User: The surface of FliT that this nanobody covers is mostly helical, with greasy side chains set among charged ones. FliT here is the flagellar protein from Burkholderiaceae, and numbering simply counts along each chain.

Target, FliT: MNSRELAASLLTLSLSIERAALEADWLEAARLGEERSPLLMLLTADADDETRDIARRIQAINESVLTMAAIGKDELQTEYRVAMSRTNATKEYHRIAML
Starting nanobody: EVQLVESGGGLVQAGGSLRLSCAASGFTVSSFTSTWYRQAPGKEREWVAAINRRGYLYYADSVKGRFTISRDNSKNTVYLQMNSLKPEDTAVYYCNVFRRISSGGYEDYWGQGTQVTVSS

Folding the sequences together gives this model.
Amino acid sequence: MNSRELAASLLTLSLSIERAALEADWLEAARLGEERSPLLMLLTADADDETRDIARRIQAINESVLTMAAIGKDELQTEYRVAMSRTNATKEYHRIAML
Amino acid sequence: EVQLVESGGGLVQAGGSLRLSCAASGFTVSSFTSTWYRQAPGKEREWVAAINRRGYLYYADSVKGRFTISRDNSKNTVYLQMNSLKPEDTAVYYCNVFRRISSGGYEDYWGQGTQVTVSS
């Protein structure tokens, strides 16, 4: 999988996570997050401008989903928010978007 | 024929208010999660507010406390009340509805967009 295909896959998964969160389907959001996590680890710091733009879009989506998770009192919403805070996913998107 | 039609956009001074409407025809809007997105010139489309099928409300941090989403099922219409408008709220606002289908994926519909311009 080349870098462009990787970035496109990450964006697709991230948009699906956002829709699952908007429907309060936190099990599906978590499942999609688990699918996304290993793909994130393949991103490189020397990405081209298109990949950096996609990373910024993904970071914005991620922040929106975390906002939605913070509103709910559901145990699954809380577990999703904590899991996202513990992984390097948010830190990696932020690092890549700042390059 | 399935349609979403936005209305209520326009030019308003900073600090002012607008109410956007998204009228649905050809389907029952309460069977979908209804969302507002916006896109400013040169920027990516961003999520603003949502009301899901169960009536749960969500807002982006940038609009929380200033915007209110609501749904009137008798009129098959979703509203976005926008108060304390700022120049950074200037964008085309889009109504979107979606629901998960049994085979996976989503059924969704988009409106054409309505321009909101907030002058300083």

How does the starting design sit on that surface?

Reply: A computational model predicts each interface and scores its binding; nothing here is measured. In the starting pose, the binder's W47 (framework) and Y58 (CDR2) lie against the target's L22 and M68. Also in CDR2, N52 hydrogen-bonds to the backbone of L22 and R53 forms a salt bridge with E23. From CDR3, F98 covers R19, L22 and E23, Y106 and D108 meet R19, and R100 pairs with the acids D25 and E28. In the framework, Y37 bonds to E18 and E44 pairs with R57. This design is the first baseline.

User: Take the binder's T33, in CDR1. What does the T33->L mutant do?

Reply: It ranks far lower than the baseline, which stays. T33 only grazes the target's L22 and E23, yet with leucine the model finds no reliable pose. Leucine is bulkier and lacks threonine's hydroxyl, which may suit a spot beside acidic E23 poorly.

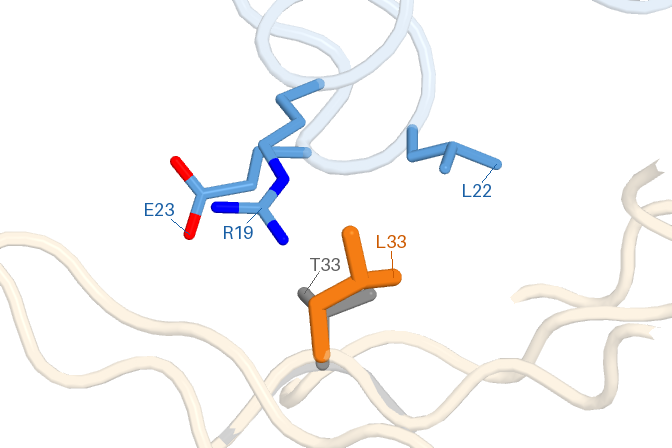
Close-up of T33->L laid onto the baseline's pose, with the old side chain gray, the new one orange and the target's R19, L22 and E23 blue. Here and below, any dashes link polar atoms that lie close in one sampled model; the description keeps to bonds found in a majority of the models.

User: And R100->Y, in CDR3?

Reply: This mutant is predicted to weaken binding, so the baseline is unchanged. R100 forms salt bridges with the target's D25 and E28 and lies along E28. With Y100 the predicted placement is no longer trustworthy. A bulky aromatic ring may simply be a poor match for this acidic corner.

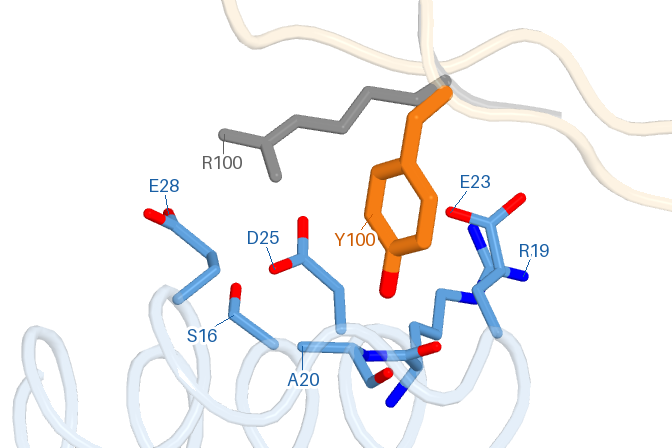
Close-up of R100->Y laid onto the baseline's pose, near the target's E23, D25 and E28.

User: What about a triple mutant, L57->I/N96->E/R100->G, with one change in CDR2 and two in CDR3?

Reply: The predicted loss is large, and the baseline holds. Before the changes, L57 brushes the target's I71, N96 brushes R19, and R100 pairs with D25 and E28. Afterwards none of these contacts can be read with confidence. Glycine removes the whole side chain at position 100, but with three changes made together the loss can't be pinned on any one of them.

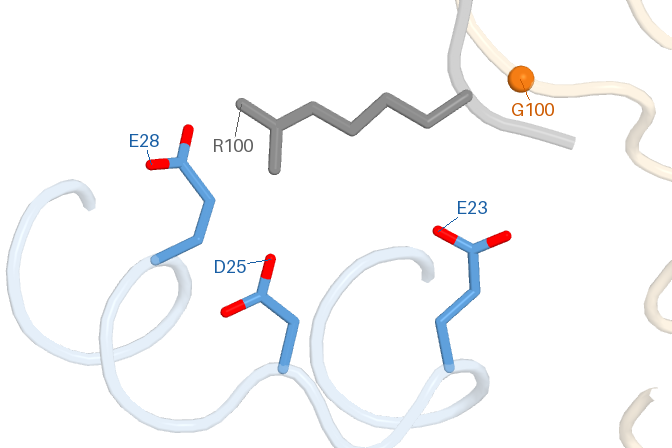
Close-up of R100->G laid onto the baseline's pose, near the target's E23, D25 and E28.

User: Next, T33->K/R99->K/R100->F, which touches CDR1 and CDR3.

Reply: The mutant ranks lower, and the baseline is kept. T33 and R99 make only light contact around the target's E23, while R100 holds its salt bridges to D25 and E28. The model can't place the new side chains reliably. F100 puts a bulky ring where a charged chain was, a possible contributor, though the three changes aren't separated.

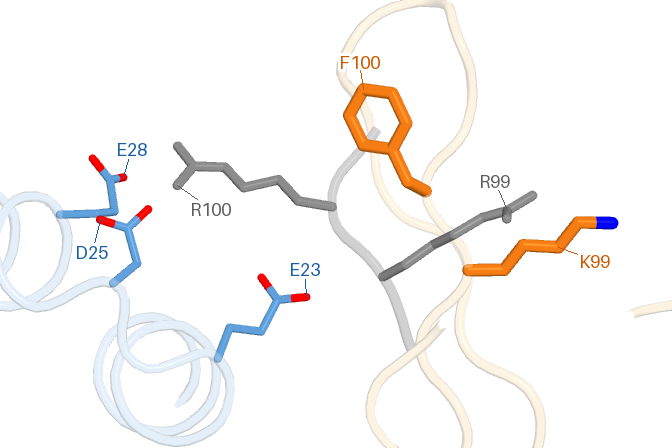
Close-up of R99->K and R100->F laid onto the baseline's pose, near the target's E23, D25 and E28.

User: D108 is near the end of CDR3. How does D108->Y fare?

Reply: It is expected to bind less well than the baseline, which carries on. D108 touches the target's R19 and forms a salt bridge with it. Tyrosine has no negative charge to offer R19, which may be part of the problem, and the mutant's pose is too uncertain to show what Y108 does instead.

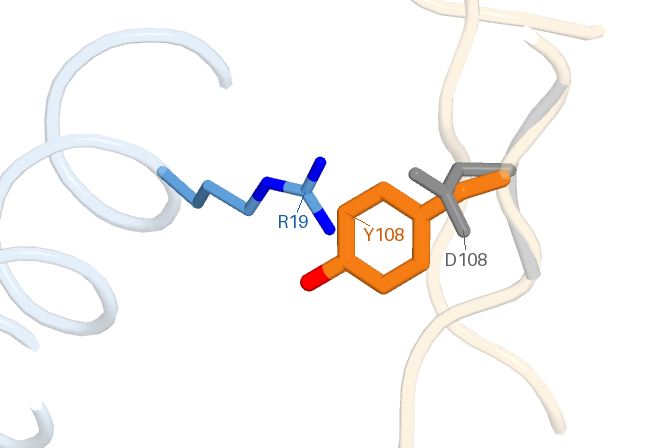
Close-up of D108->Y laid onto the baseline's pose, with the target's R19.

User: Consider T35->S, in CDR1.

Reply: This change is predicted to strengthen binding, and the mutant becomes the new baseline. The contacts don't say why. S35 skims the target's L22 just as T35 did, and elsewhere R100 loses its salt bridge to D25 and its packing against E28. Serine is slightly smaller than threonine, but nothing in the pose shows that this matters.

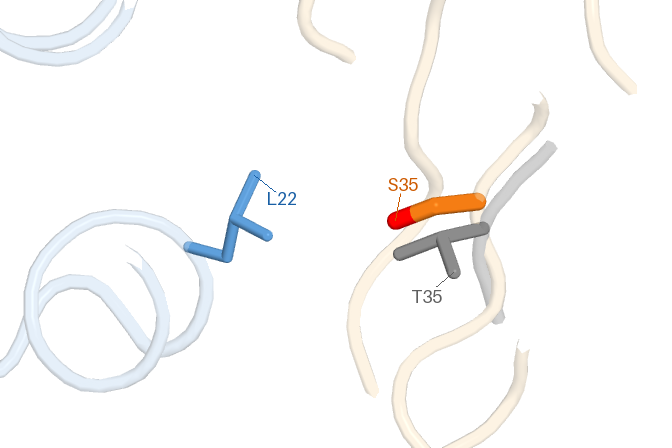
Close-up of T35->S, with the target's L22.

User: On that baseline, what does F32->Y in CDR1 do?

Reply: Almost nothing: the mutant ranks about level, and the baseline stays. Neither F32 nor Y32 has a steady contact with the target, which fits a hydroxyl added away from the interface.

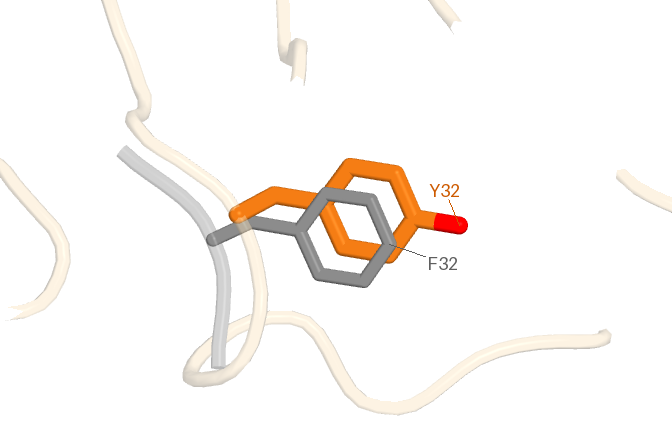
Close-up of F32->Y, with no target residue near enough to be drawn.

User: Now Y59->V/F98->D/Y106->E, one change in CDR2 and two in CDR3.

Reply: The model predicts a heavy loss of binding, so the baseline stands. Y59 lightly touches the target's T67 and I71, F98 covers R19, L22 and E23, and Y106 rests on R19. With all three replaced, no dependable pose remains. Aspartate gives up the greasy ring beside L22, a plausible part of the loss, but the mutant can't show how much each change costs.

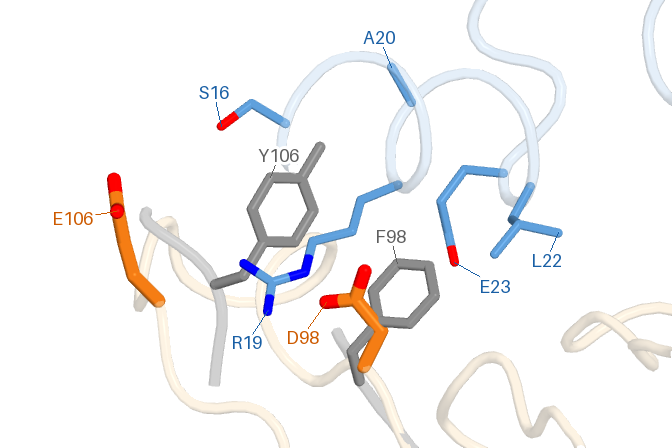
Close-up of F98->D and Y106->E laid onto the baseline's pose, near the target's R19, L22 and E23.

User: And V29->I, back in CDR1?

Reply: It makes no real difference to the predicted ranking, and the baseline is retained. V29 has no steady contact with the target and neither does I29, so one more greasy carbon there has little to act on.

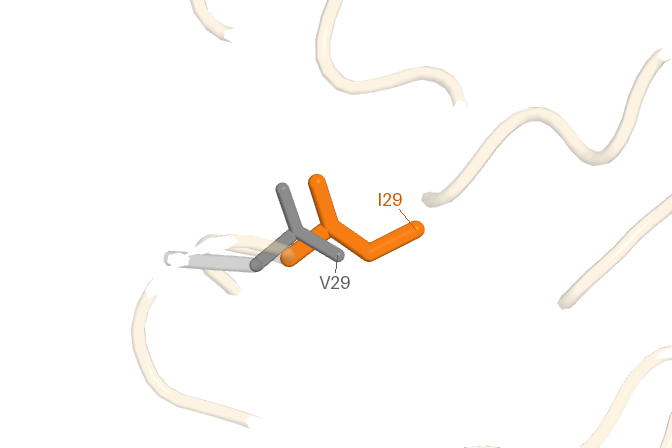
Close-up of V29->I, with no target residue near enough to be drawn.

User: Back to T33, this time as T33->I.

Reply: The mutant falls far below the baseline, which doesn't change. In this baseline T33 hydrogen-bonds to the target's E23. Isoleucine's side chain can't form that bond, a likely reason for some of the loss, and the model is left without a convincing pose.

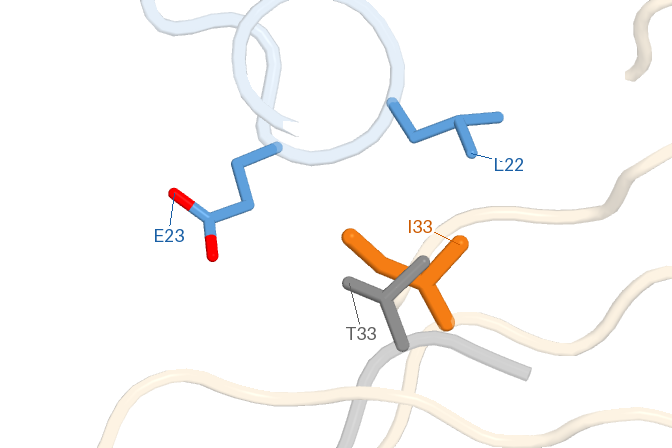
Close-up of T33->I, with the target's L22 and E23.

User: What happens with F32->Y/L57->T/Y59->W, spread over CDR1 and CDR2?

Reply: Together they bring a predicted gain, and this mutant takes over as the baseline. Y59 only grazed the target's T67 and I71, whereas W59 settles firmly against I71. T57 still just brushes I71, Y32 still touches nothing, and D108 loses its salt bridge to R19. Tryptophan's larger aromatic surface beside a greasy residue may well help. F32->Y alone was neutral, but L57->T and Y59->W aren't tested apart.

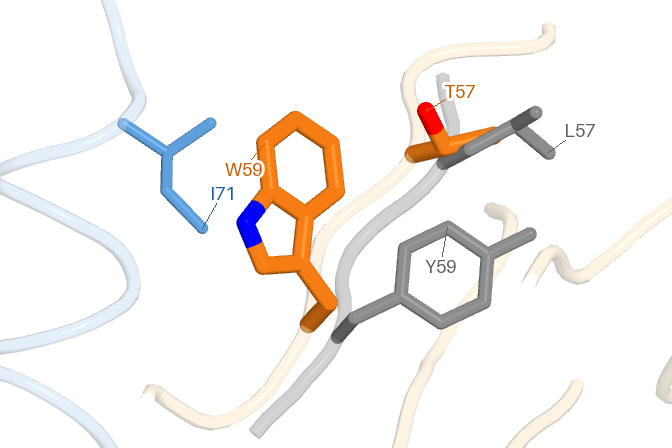
Close-up of L57->T and Y59->W, with the target's I71.

User: Y58 is also in CDR2. What if it becomes Y58->G?

Reply: Predicted binding drops sharply, and the baseline remains. Y58 lies against the target's L22, M68 and I71 and hydrogen-bonds to the backbone of A21. Glycine has no side chain to do either job, which probably explains why the predicted pose falls apart.

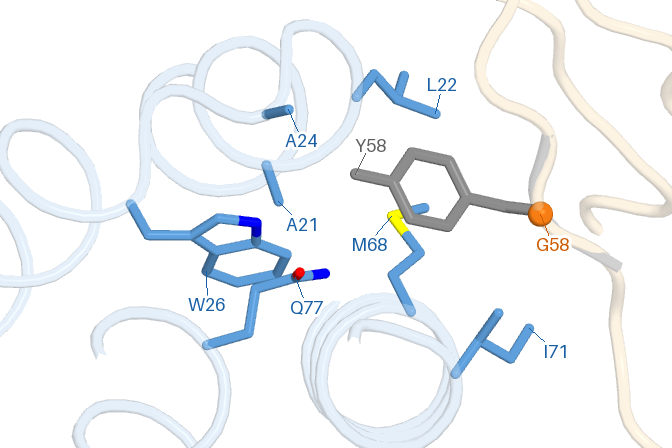
Close-up of Y58->G laid onto the baseline's pose, near the target's A21, L22, M68 and I71.

User: Position 100 again, now R100->N.

Reply: This mutant ranks higher and becomes the baseline. R100 has a salt bridge to the target's D25 here, and N100 gives it up for a light touch on E23. Meanwhile, CDR2 gains contacts: R54 packs against E79 and forms a salt bridge with it, and Y56 reaches Q77. Those gains may outweigh the lost charge pair. Asparagine is also small and polar, unlike the aromatic rings tried here earlier.

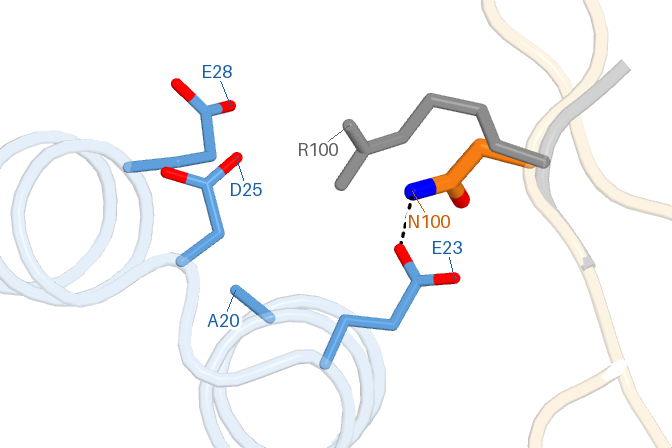
Close-up of R100->N, near the target's A20, E23, D25 and E28.

User: F98 in CDR3 could take a larger ring. How does F98->W rank?

Reply: Far lower, so the baseline is untouched. F98 sits against the target's R19, L22 and E23. Tryptophan is also aromatic, but the model can't seat it with any confidence. Its extra bulk may be too much for this spot.

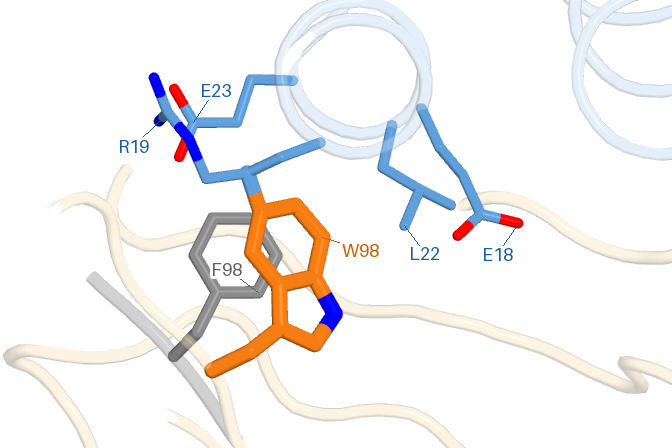
Close-up of F98->W, near the target's E18, R19, L22 and E23.

User: Then T57->L/W59->Y/Y106->I, across CDR2 and CDR3?

Reply: The mutant is predicted to bind much more weakly, and the baseline is kept. Y59 only skims the target's T67 and I71, where W59 had packed against I71, and L57 loses T57's light touch on I71 and E75. I106 still rests on R19, and D108 regains its salt bridge there. However, R54 lets go of E79 and Y56 of Q77. Less aromatic surface at position 59 may contribute, but the three changes can't be untangled.

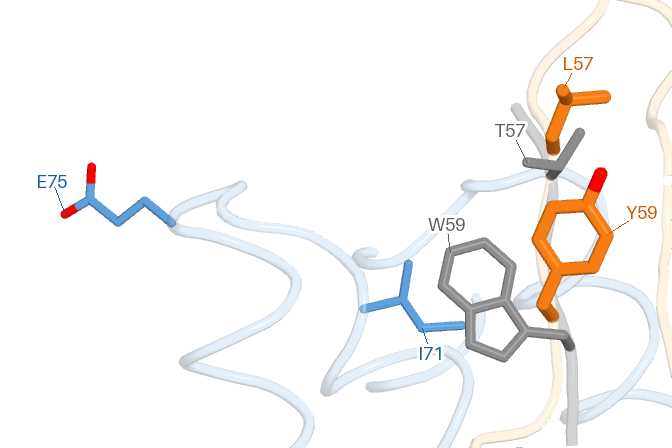
Close-up of T57->L and W59->Y, with the target's I71 and E75.

User: And N52->S, in CDR2?

Reply: It costs a great deal in the predictions, and the baseline stays in place. N52's side chain hydrogen-bonds to the backbone of the target's L22. Serine is polar too but shorter, so it may not reach, and no firm pose emerges.

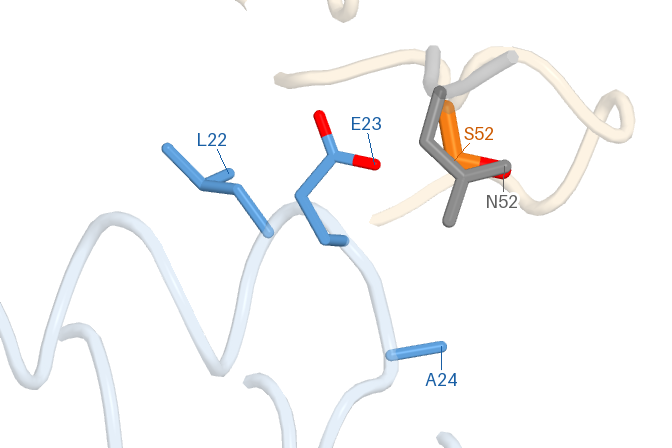
Close-up of N52->S, near the target's L22, E23 and A24.

User: So which design ends up best?

Reply: The baseline set by R100->N. It carries F32->Y, T35->S, L57->T, Y59->W and R100->N, and it is predicted to bind far better than the starting design, with a confident pose.

Best design: EVQLVESGGGLVQAGGSLRLSCAASGFTVSSYTSSWYRQAPGKEREWVAAINRRGYTYWADSVKGRFTISRDNSKNTVYLQMNSLKPEDTAVYYCNVFRNISSGGYEDYWGQGTQVTVSS

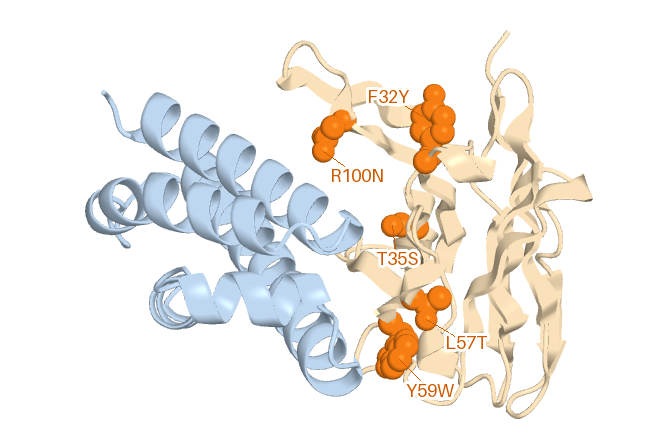
The whole final complex, with the target pale blue, the binder pale orange, and the side chains that differ from the start as orange spheres.

User: What does this target want from a binder?

Reply: The predictions favor aromatic side chains over its greasy helical surface. Y58 spans L22, W26, M68 and I71, and Y58->G is costly. F98 covers R19, L22 and E23, and even tryptophan fails there. W59 against I71 looks useful, though it was only ever changed alongside others. W47, on L22, S64 and M68, was never varied.

Polar and charged partners matter as well. N52 should stay, as it holds the backbone of L22. In the final pose R53 pairs with E23 and R54 with E79, so positive charge looks well placed there, though neither was tested.

Position 33 favors threonine: leucine and isoleucine both fail badly, and lysine lost in a combination. Position 35 prefers serine for reasons the contacts don't reveal. At position 100, small, polar asparagine beats arginine, while tyrosine fails and phenylalanine lost in company. D108 is better kept than turned into tyrosine, although its salt bridge to R19 isn't essential, since the design improved without it. Mild changes at positions 29 and 32, away from the target, barely register.